Engineer: The target is a PH domain-containing protein from Bacillota: MGVPKIDLPEEEMKKWLNHIALICLSEDFQNLKKELEKIYLQASTEEDAQIAAFQDALYAFLAQEEDEQTCQTGAN

The starting nanobody, numbered sequentially along its chain, is: DVQLQESGGGLVQAGGSLRLSCAASGSLSDAKYVGWWRQAPGKEREFVARIIGNRYIFLADSVKGRFTISIDSAENTLALQMNRLKPEDTAVYYCFAYYDTSYWGQGTQVTVSS

Backbone model:
């Protein structure tokens, strides 16, 4: 259901980190993150807005993958 | 091109309830981010509630326990149930959705009188 745990074996950790990096490089991810940064910056510091926007954008992309994986591999 | 249209705003006494709806021309369940923001006169637009990836729900601290956000897939509407309203909730409420770019509704006025 959720994101992979941080205490995975080294090989799986490298695959997970590479997967996250590919998501973060995508134009669609960067566009969402930038839009959320603008919105959150109105009520918080630049640093806090960047963190919140990054987290929200990442949740959105991983949630879509979790739905697809749940359909293919069974329910969590 | 997605169109968002809010409805359900109005004048209500403090302690009352309102239900806002946002009709969307695209499937809300497929949106990466949907939510409600509000803006009071002379203030900056602020976050109220959001659903991320049709899964993760977040509410602003000021509305937790009073407001509920949901998607009605059959009607394809984003709803905000607002209970125990306070004068401080007076604002224009905007529906927001992100698919491949951002879309904002035109806003609906909520006025809470004491």
């Amino acid at each position: 259901m959720g994101v992979p745990k941080i205490d995975l074996p080294e090989e799986e950790m490298k695959k997970w980190l590479n997967h996250i990096a590919l998501i973060c490089l995508s134009e669609d991810f960067q566009n969402l993150k930038k839009e959320l940064e603008k919105i959150y910056l109105q009520a918080s510091t630049e640093e806090d807005a960047q963190i919140a926007a990054f987290q929200d954008a990442l949740y959105a992309f991983l949630a879509q993958e979790e739905d697809e994986q749940t359909c293919q591999t069974g329910a969590n | 091109d997605v169109q968002l249209q809010e409805s359900g705003g109005g004048l209500v006494q403090a302690g009352g309830s309102l239900r806002l709806s946002c009709a969307a021309s695209g499937s809300l369940s497929d949106a990466k981010y949907v939510g409600w923001w509000r803006q009071a006169p002379g203030k900056e637009r602020e976050f109220v509630a959001r659903i991320i990836g049709n899964r993760y729900i977040f509410l602003a601290d000021s509305v937790k326990g009073r407001f509920t956000i949901s998607i009605d897939s059959a009607e394809n509407t984003l709803a905000l149930q607002m209970n125990r309203l306070k004068p401080e909730d007076t604002a224009v409420y905007y529906c927001f959705a992100y698919y491949d770019t951002s879309y904002w509704g035109q806003g609906t006025q909520v006025t809470v009188s004491s």

Analyst: All structures and binding outcomes here are computed predictions, not laboratory measurements.

Engineer: What does R50Y/G53F do to the nanobody?

Analyst: The predicted effect is negative, so the starting design remains the current lead. In CDR2, Arg50 forms a salt bridge with target Asp56 and a hydrogen bond with target Tyr40. Tyrosine removes that charge, while phenylalanine adds bulk where binder Gly53 grazes the target. Either could hurt, but the variant cannot be placed reliably.

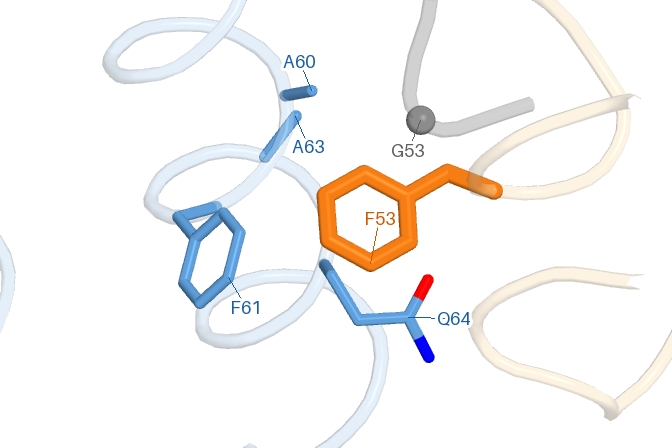
G53F, with the old residue gray, the new orange, and target Ala60, Phe61, Ala63 and Gln64 blue. In every panel, a dashed line is a polar contact in that particular model; the description keeps to bonds found in a majority of the models.

Engineer: How about D30N/K32Y/Y99W?

Analyst: It is predicted to bind more tightly and becomes the current lead. In CDR1, Lys32 rests against target Leu32 and Phe61. Tyrosine keeps those contacts, reaches target Ala60 and Gln64, and hydrogen-bonds to the latter. A ring plausibly suits this largely nonpolar patch. The other mutated residues make no lasting contact, though they may contribute.

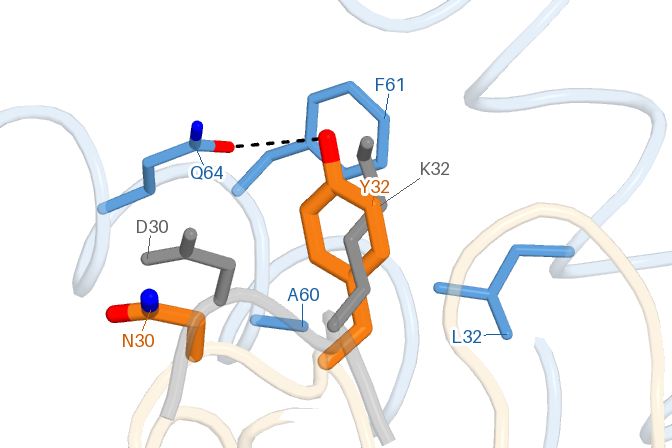
K32Y and D30N with target Leu32, Ala60, Phe61 and Gln64.

Engineer: And L28I/Y32K/W99Y/T101G?

Analyst: That scores below the current lead and is dropped. Restoring binder Lys32 gives up target Ala60 and Gln64, while the other mutated positions stay out of contact. The smaller footprint may matter, but this step does not isolate it.

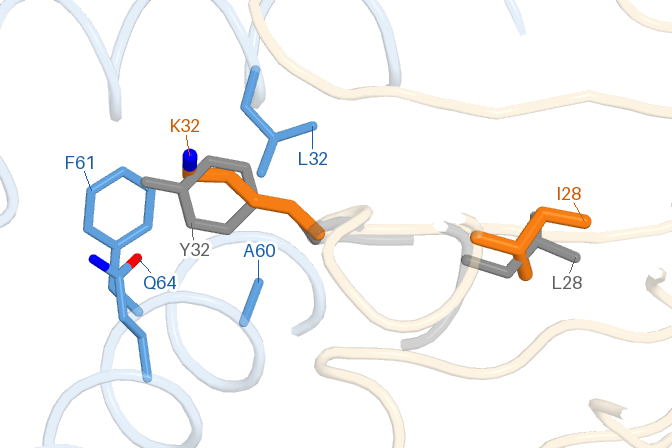
Y32K and L28I with target Leu32, Ala60, Phe61 and Gln64.

Engineer: What happens with G53T/Y56F/S102A?

Analyst: It is expected to be a much weaker binder and is discarded. In CDR3, Ser102 hydrogen-bonds to target Glu35, which alanine's side chain cannot do. Binder Tyr56, against target Tyr59, also loses its hydroxyl, and threonine enlarges position 53. Without a dependable model of the complex, the cause stays open.

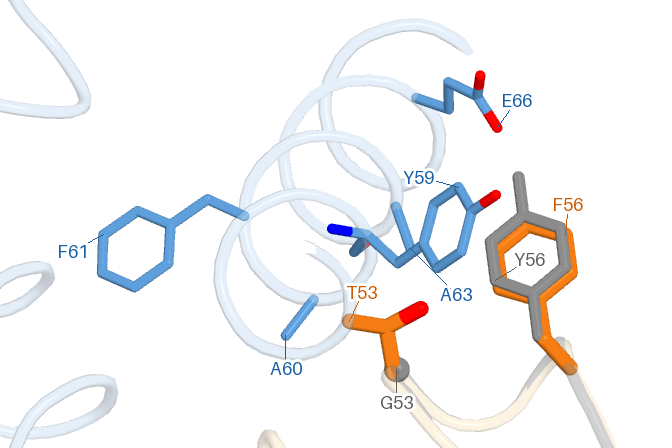
Y56F and G53T overlaid on the earlier pose, with target Tyr59, Ala60, Phe61, Ala63 and Glu66.

Engineer: What about I52V/I57P in CDR2?

Analyst: The pair is computed to be unfavorable, so the current lead stands. Valine touches target Asp56, Tyr59 and Ala60 just as isoleucine does, and binder position 57 has no stable contact either way. Elsewhere, binder Asn30 gains a backbone hydrogen bond to target Gln64, while packing against target Ala43 and Glu35 diminishes. The mutated residues' own contacts don't explain the result.

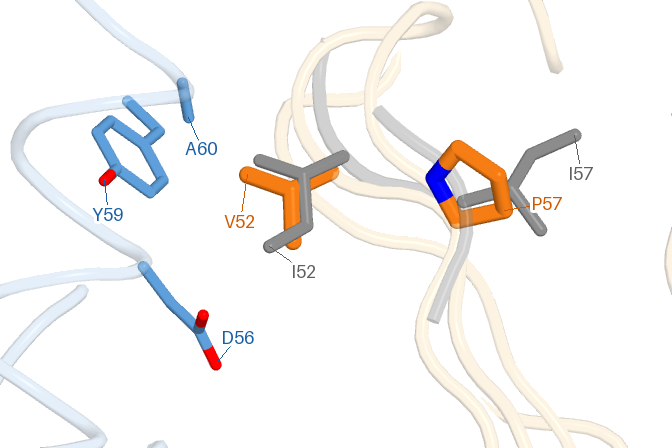
I52V and I57P with target Asp56, Tyr59 and Ala60.

Engineer: How does L28I/Y32F/I57T/F58K fare?

Analyst: It scores about level with the current lead and is not adopted. Binder Phe32 keeps tyrosine's packing without the hydrogen bond to target Gln64, suggesting that bond is dispensable. F58K gives up contact with target Tyr59, and the remaining mutations lie outside the interface.

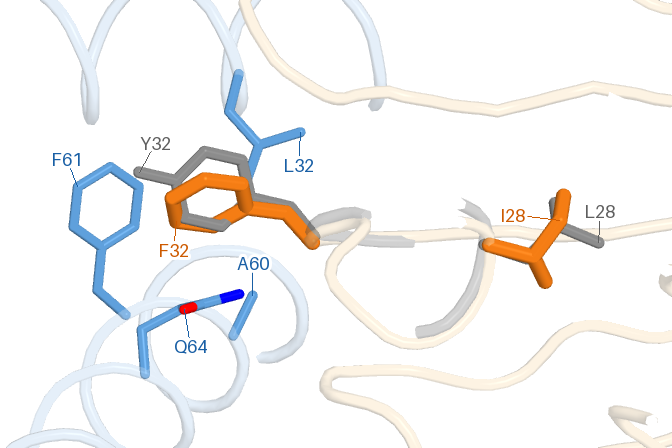
Y32F and L28I with target Leu32, Ala60, Phe61 and Gln64.

Engineer: And L28I/N30S/Y32K/D100T?

Analyst: Predicted binding is essentially unchanged, and the current lead stays. Binder Lys32 again loses target Ala60 and Gln64, and the other mutated residues make no lasting contact. Binder Tyr56 picks up target Ala63, perhaps compensating. The advantage of a ring at position 32 therefore seems to depend on context.

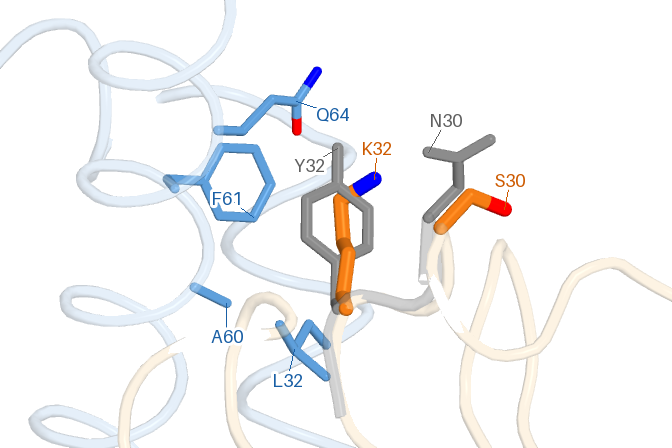
Y32K and N30S with target Leu32, Ala60, Phe61 and Gln64.

Engineer: What comes of F58L/Y98R/S102R?

Analyst: The predicted effect is strongly negative, and nothing is kept. Beforehand, binder Phe58 touches target Tyr59, binder Tyr98 lies against target Leu32 and Glu35, and binder Ser102 hydrogen-bonds to that glutamate. Arginines might seem attractive near an acid, but their length may spoil the fit. No reliable placement emerges to check that.

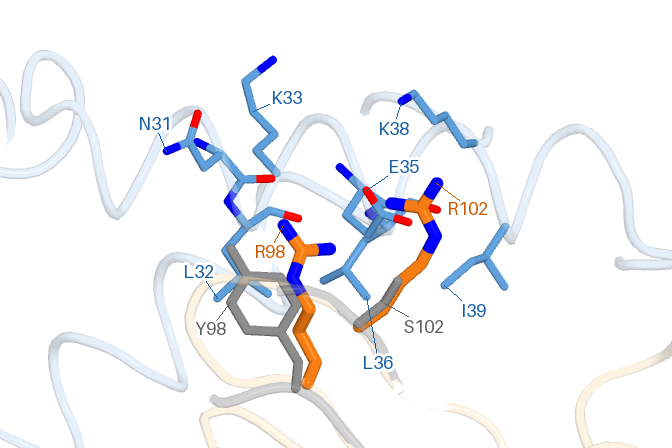
Y98R and S102R overlaid on the earlier pose, with target residues including Leu32, Glu35 and Ile39.

Engineer: What does Y32V/Y33R/Y98F/S102N give?

Analyst: It scores far below the current lead and is rejected. CDR1 loses the ring at position 32 and also Tyr33, which touches target Leu36 and hydrogen-bonds to target Tyr40. The CDR3 mutations alter the hydrogen-bond partners of target Leu32's backbone and Glu35. Lost aromatic packing is a plausible cause, though the new contacts are uncertain.

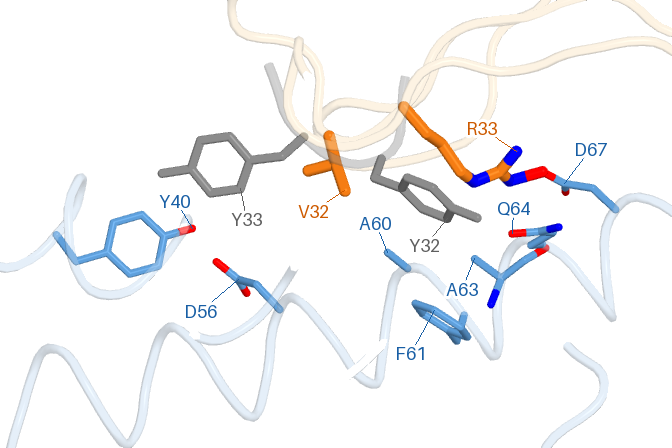
Y32V and Y33R with target residues including Tyr40, Asp56, Phe61 and Gln64.

Engineer: How about Y33W/I52Y/R55Y/S102A?

Analyst: This variant is predicted to bind far more weakly and is set aside. It removes binder Arg55's salt bridges to target Glu66 and Asp67, along with the hydroxyl facing target Glu35. Larger side chains at binder positions 33 and 52 may also crowd the target's helices, but there is no trustworthy bound structure.

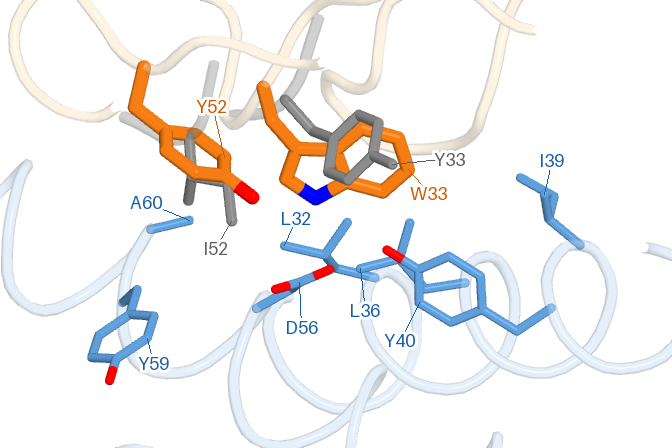
I52Y and Y33W overlaid on the earlier pose, with target residues including Leu36, Tyr40, Asp56 and Tyr59.

Engineer: And I52V/F58K?

Analyst: It is computed to be favorable and becomes the current lead. Binder Val52 retains target Asp56, Tyr59 and Ala60, binder Lys58 loses phenylalanine's contact with target Tyr59, and binder Asn30 gains a backbone hydrogen bond to target Gln64. That bond also appears with I52V/I57P, and both mutations occur in steps that bring no gain, so neither earns the credit alone.

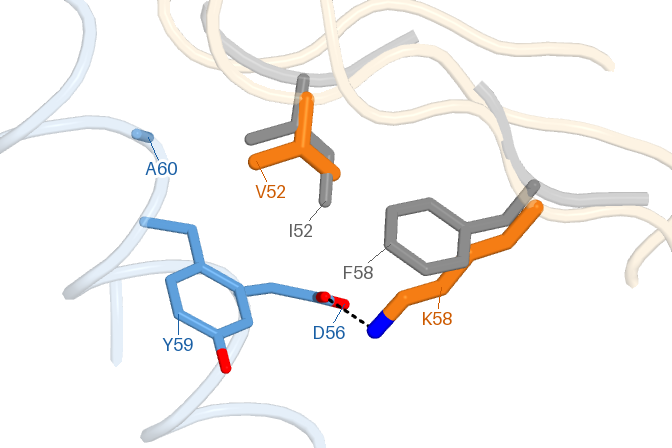
I52V and F58K with target Asp56, Tyr59 and Ala60.

Engineer: What is the effect of Y32H/F96R?

Analyst: A much weaker binder is expected, so neither is retained. In CDR3, Phe96 rests on target Ile39, a hydrophobic partner poorly suited to arginine's charge. Histidine offers a smaller, more polar ring to the patch around target Phe61. Both are plausible penalties, though the variant's position on the target is unresolved.

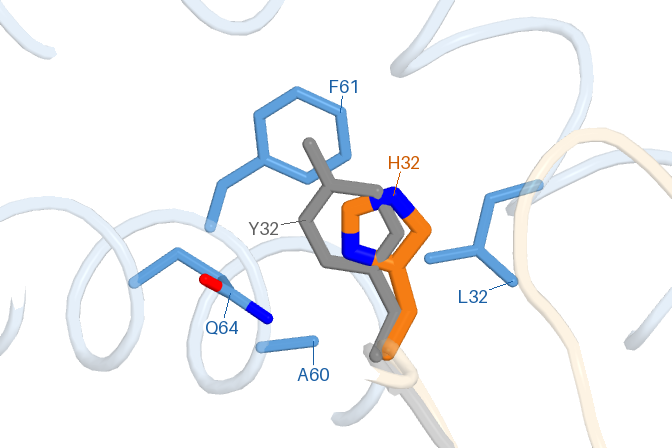
Y32H overlaid on the earlier pose, with target Leu32, Ala60, Phe61 and Gln64.

Engineer: What about L28I/N54G/I57P/D100S?

Analyst: This scores above the current lead and replaces it. None of these positions holds a target contact before or after, although framework Phe47 now meets target Tyr40. Glycine and proline might reshape CDR2, but I57P also appears in an unfavorable step, so any benefit is probably indirect and context-dependent.

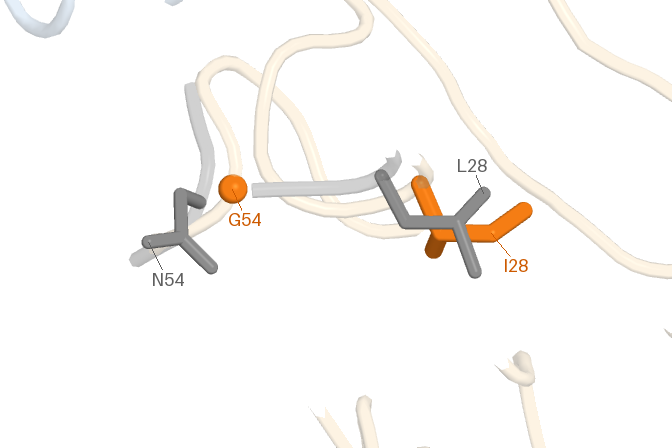
L28I and N54G, with no target residue near enough to draw.

Engineer: How does Y33H/S102I do?

Analyst: It is computed to be strongly unfavorable and is dropped. Binder His33 keeps target Leu36 but trades packing and hydrogen bonding with target Tyr40 for Asp56. Binder Phe47 loses that tyrosine too. Binder Ile102 touches target Glu35 and Ile39 but lacks serine's hydrogen bond. The new contacts apparently fail to replace the old.

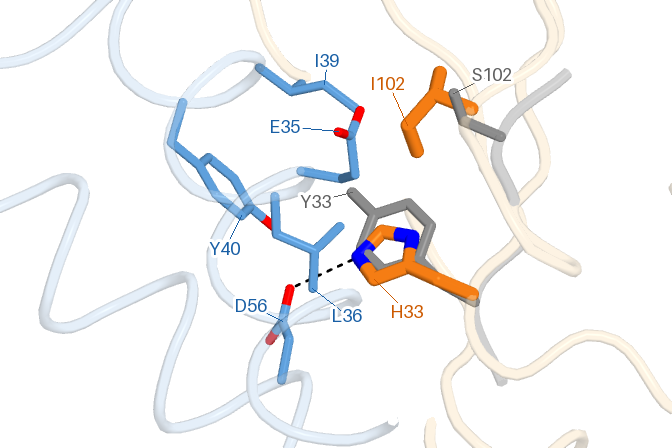
Y33H and S102I with target Glu35, Leu36, Ile39, Tyr40 and Asp56.

Engineer: And R50N/R55Y/F96L?

Analyst: It is predicted to bind more weakly, leaving the current lead in place. Binder Asn50 hydrogen-bonds to target Tyr40 and Asp56, binder Tyr55 does so to target Asp67, and leucine still covers target Ile39. Losing the arginines' salt bridges may be the cost, even though binder Lys58 now pairs with target Asp56.

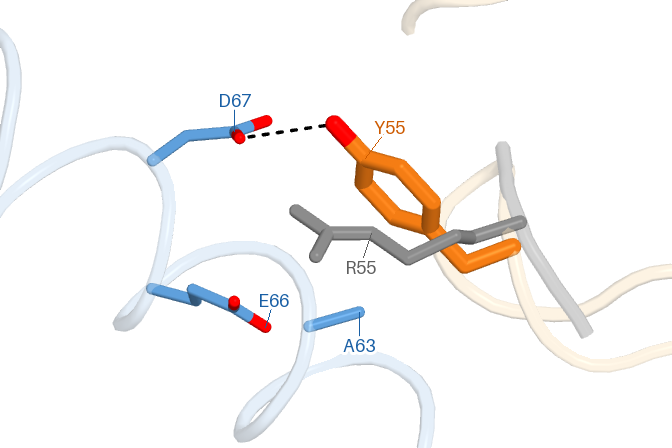
R55Y with target Ala63, Glu66 and Asp67.

Engineer: What follows from Y33L/R55I/Y56V?

Analyst: The predicted effect is large and negative, so these are discarded. Binder Leu33 keeps target Leu36 but loses Tyr40. Binder Ile55 forfeits the salt bridges and only brushes target Tyr59. Binder Val56 touches that tyrosine instead of target Met1 and Ala63, and loses the hydrogen bond to Glu66. Aliphatic side chains seem a poor match for the polar partners here.

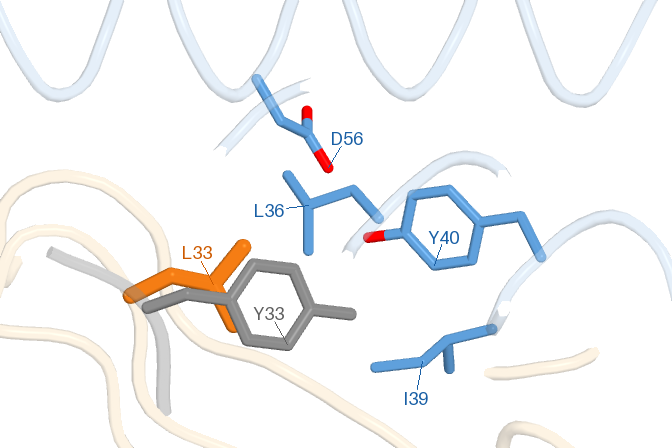
Y33L with target Leu36, Ile39, Tyr40 and Asp56.

Engineer: How about A31N/V52K/R55N/Y98I?

Analyst: It scores far below the current lead and is not kept. Asparagine enlarges binder Ala31, which skims target Gln64, and lysine replaces the compact valine against target Asp56, Tyr59 and Ala60. The charge facing target Glu66 and Asp67 disappears, as does the ring against target Leu32 and Glu35. With no credible bound arrangement, these possible costs cannot be separated.

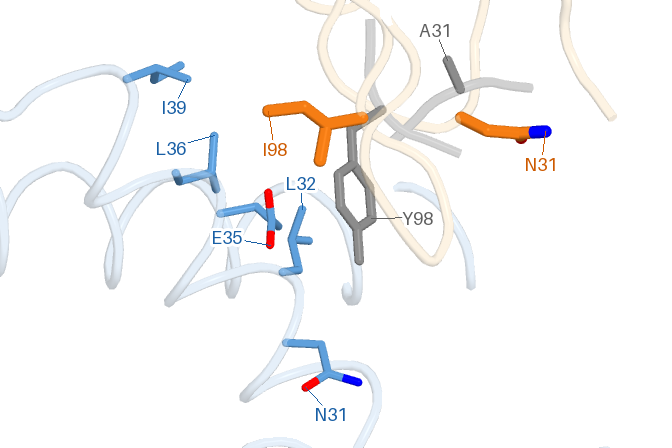
Y98I and A31N with target Asn31, Leu32, Glu35, Leu36 and Ile39.

Engineer: Which design is best overall?

Analyst: The one carrying L28I/D30N/K32Y/I52V/N54G/I57P/F58K/Y99W/D100S: DVQLQESGGGLVQAGGSLRLSCAASGSISNAYYVGWWRQAPGKEREFVARIVGGRYPKLADSVKGRFTISIDSAENTLALQMNRLKPEDTAVYYCFAYWSTSYWGQGTQVTVSS

It is predicted to bind far more tightly than the start, with moderate confidence in its interface.

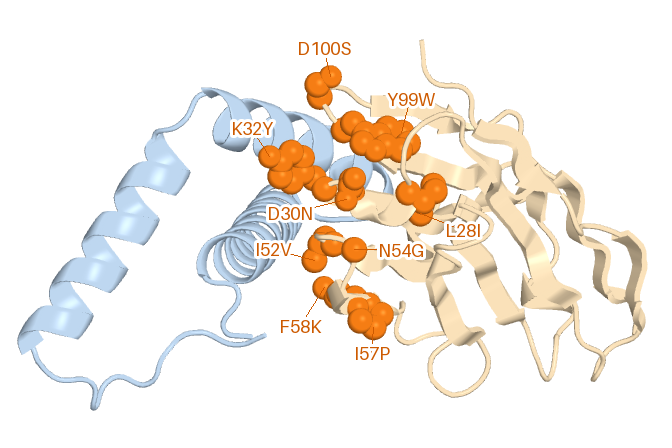
The final complex, with the target pale blue, the binder pale orange and side chains differing from the start as orange spheres.

Engineer: What does this target want from a binder?

Analyst: The predictions favor aromatic packing on its helices, combined with positive charge at its acids. On the binder, that means Tyr33 against target Leu36 and Tyr40, Tyr98 against target Leu32 and Glu35, and Trp37, Phe47 and Phe96 covering target Ile39 and Tyr40. Tyrosine or phenylalanine at binder position 32 suits the patch around target Phe61, though lysine is tolerated in one combination.

They also favor binder Arg50 facing target Asp56, binder Arg55 facing target Glu66 and Asp67, and hydroxyls on binder Tyr56 and Ser102 for target Glu66 and Glu35, respectively. Valine or isoleucine fits binder position 52.

Combinations that remove those arginines, replace binder Tyr33 or Ser102, enlarge positions 52 or 53, or put arginine at 96 or 98 all score lower and are best avoided, although each lesson rests on mutations made together.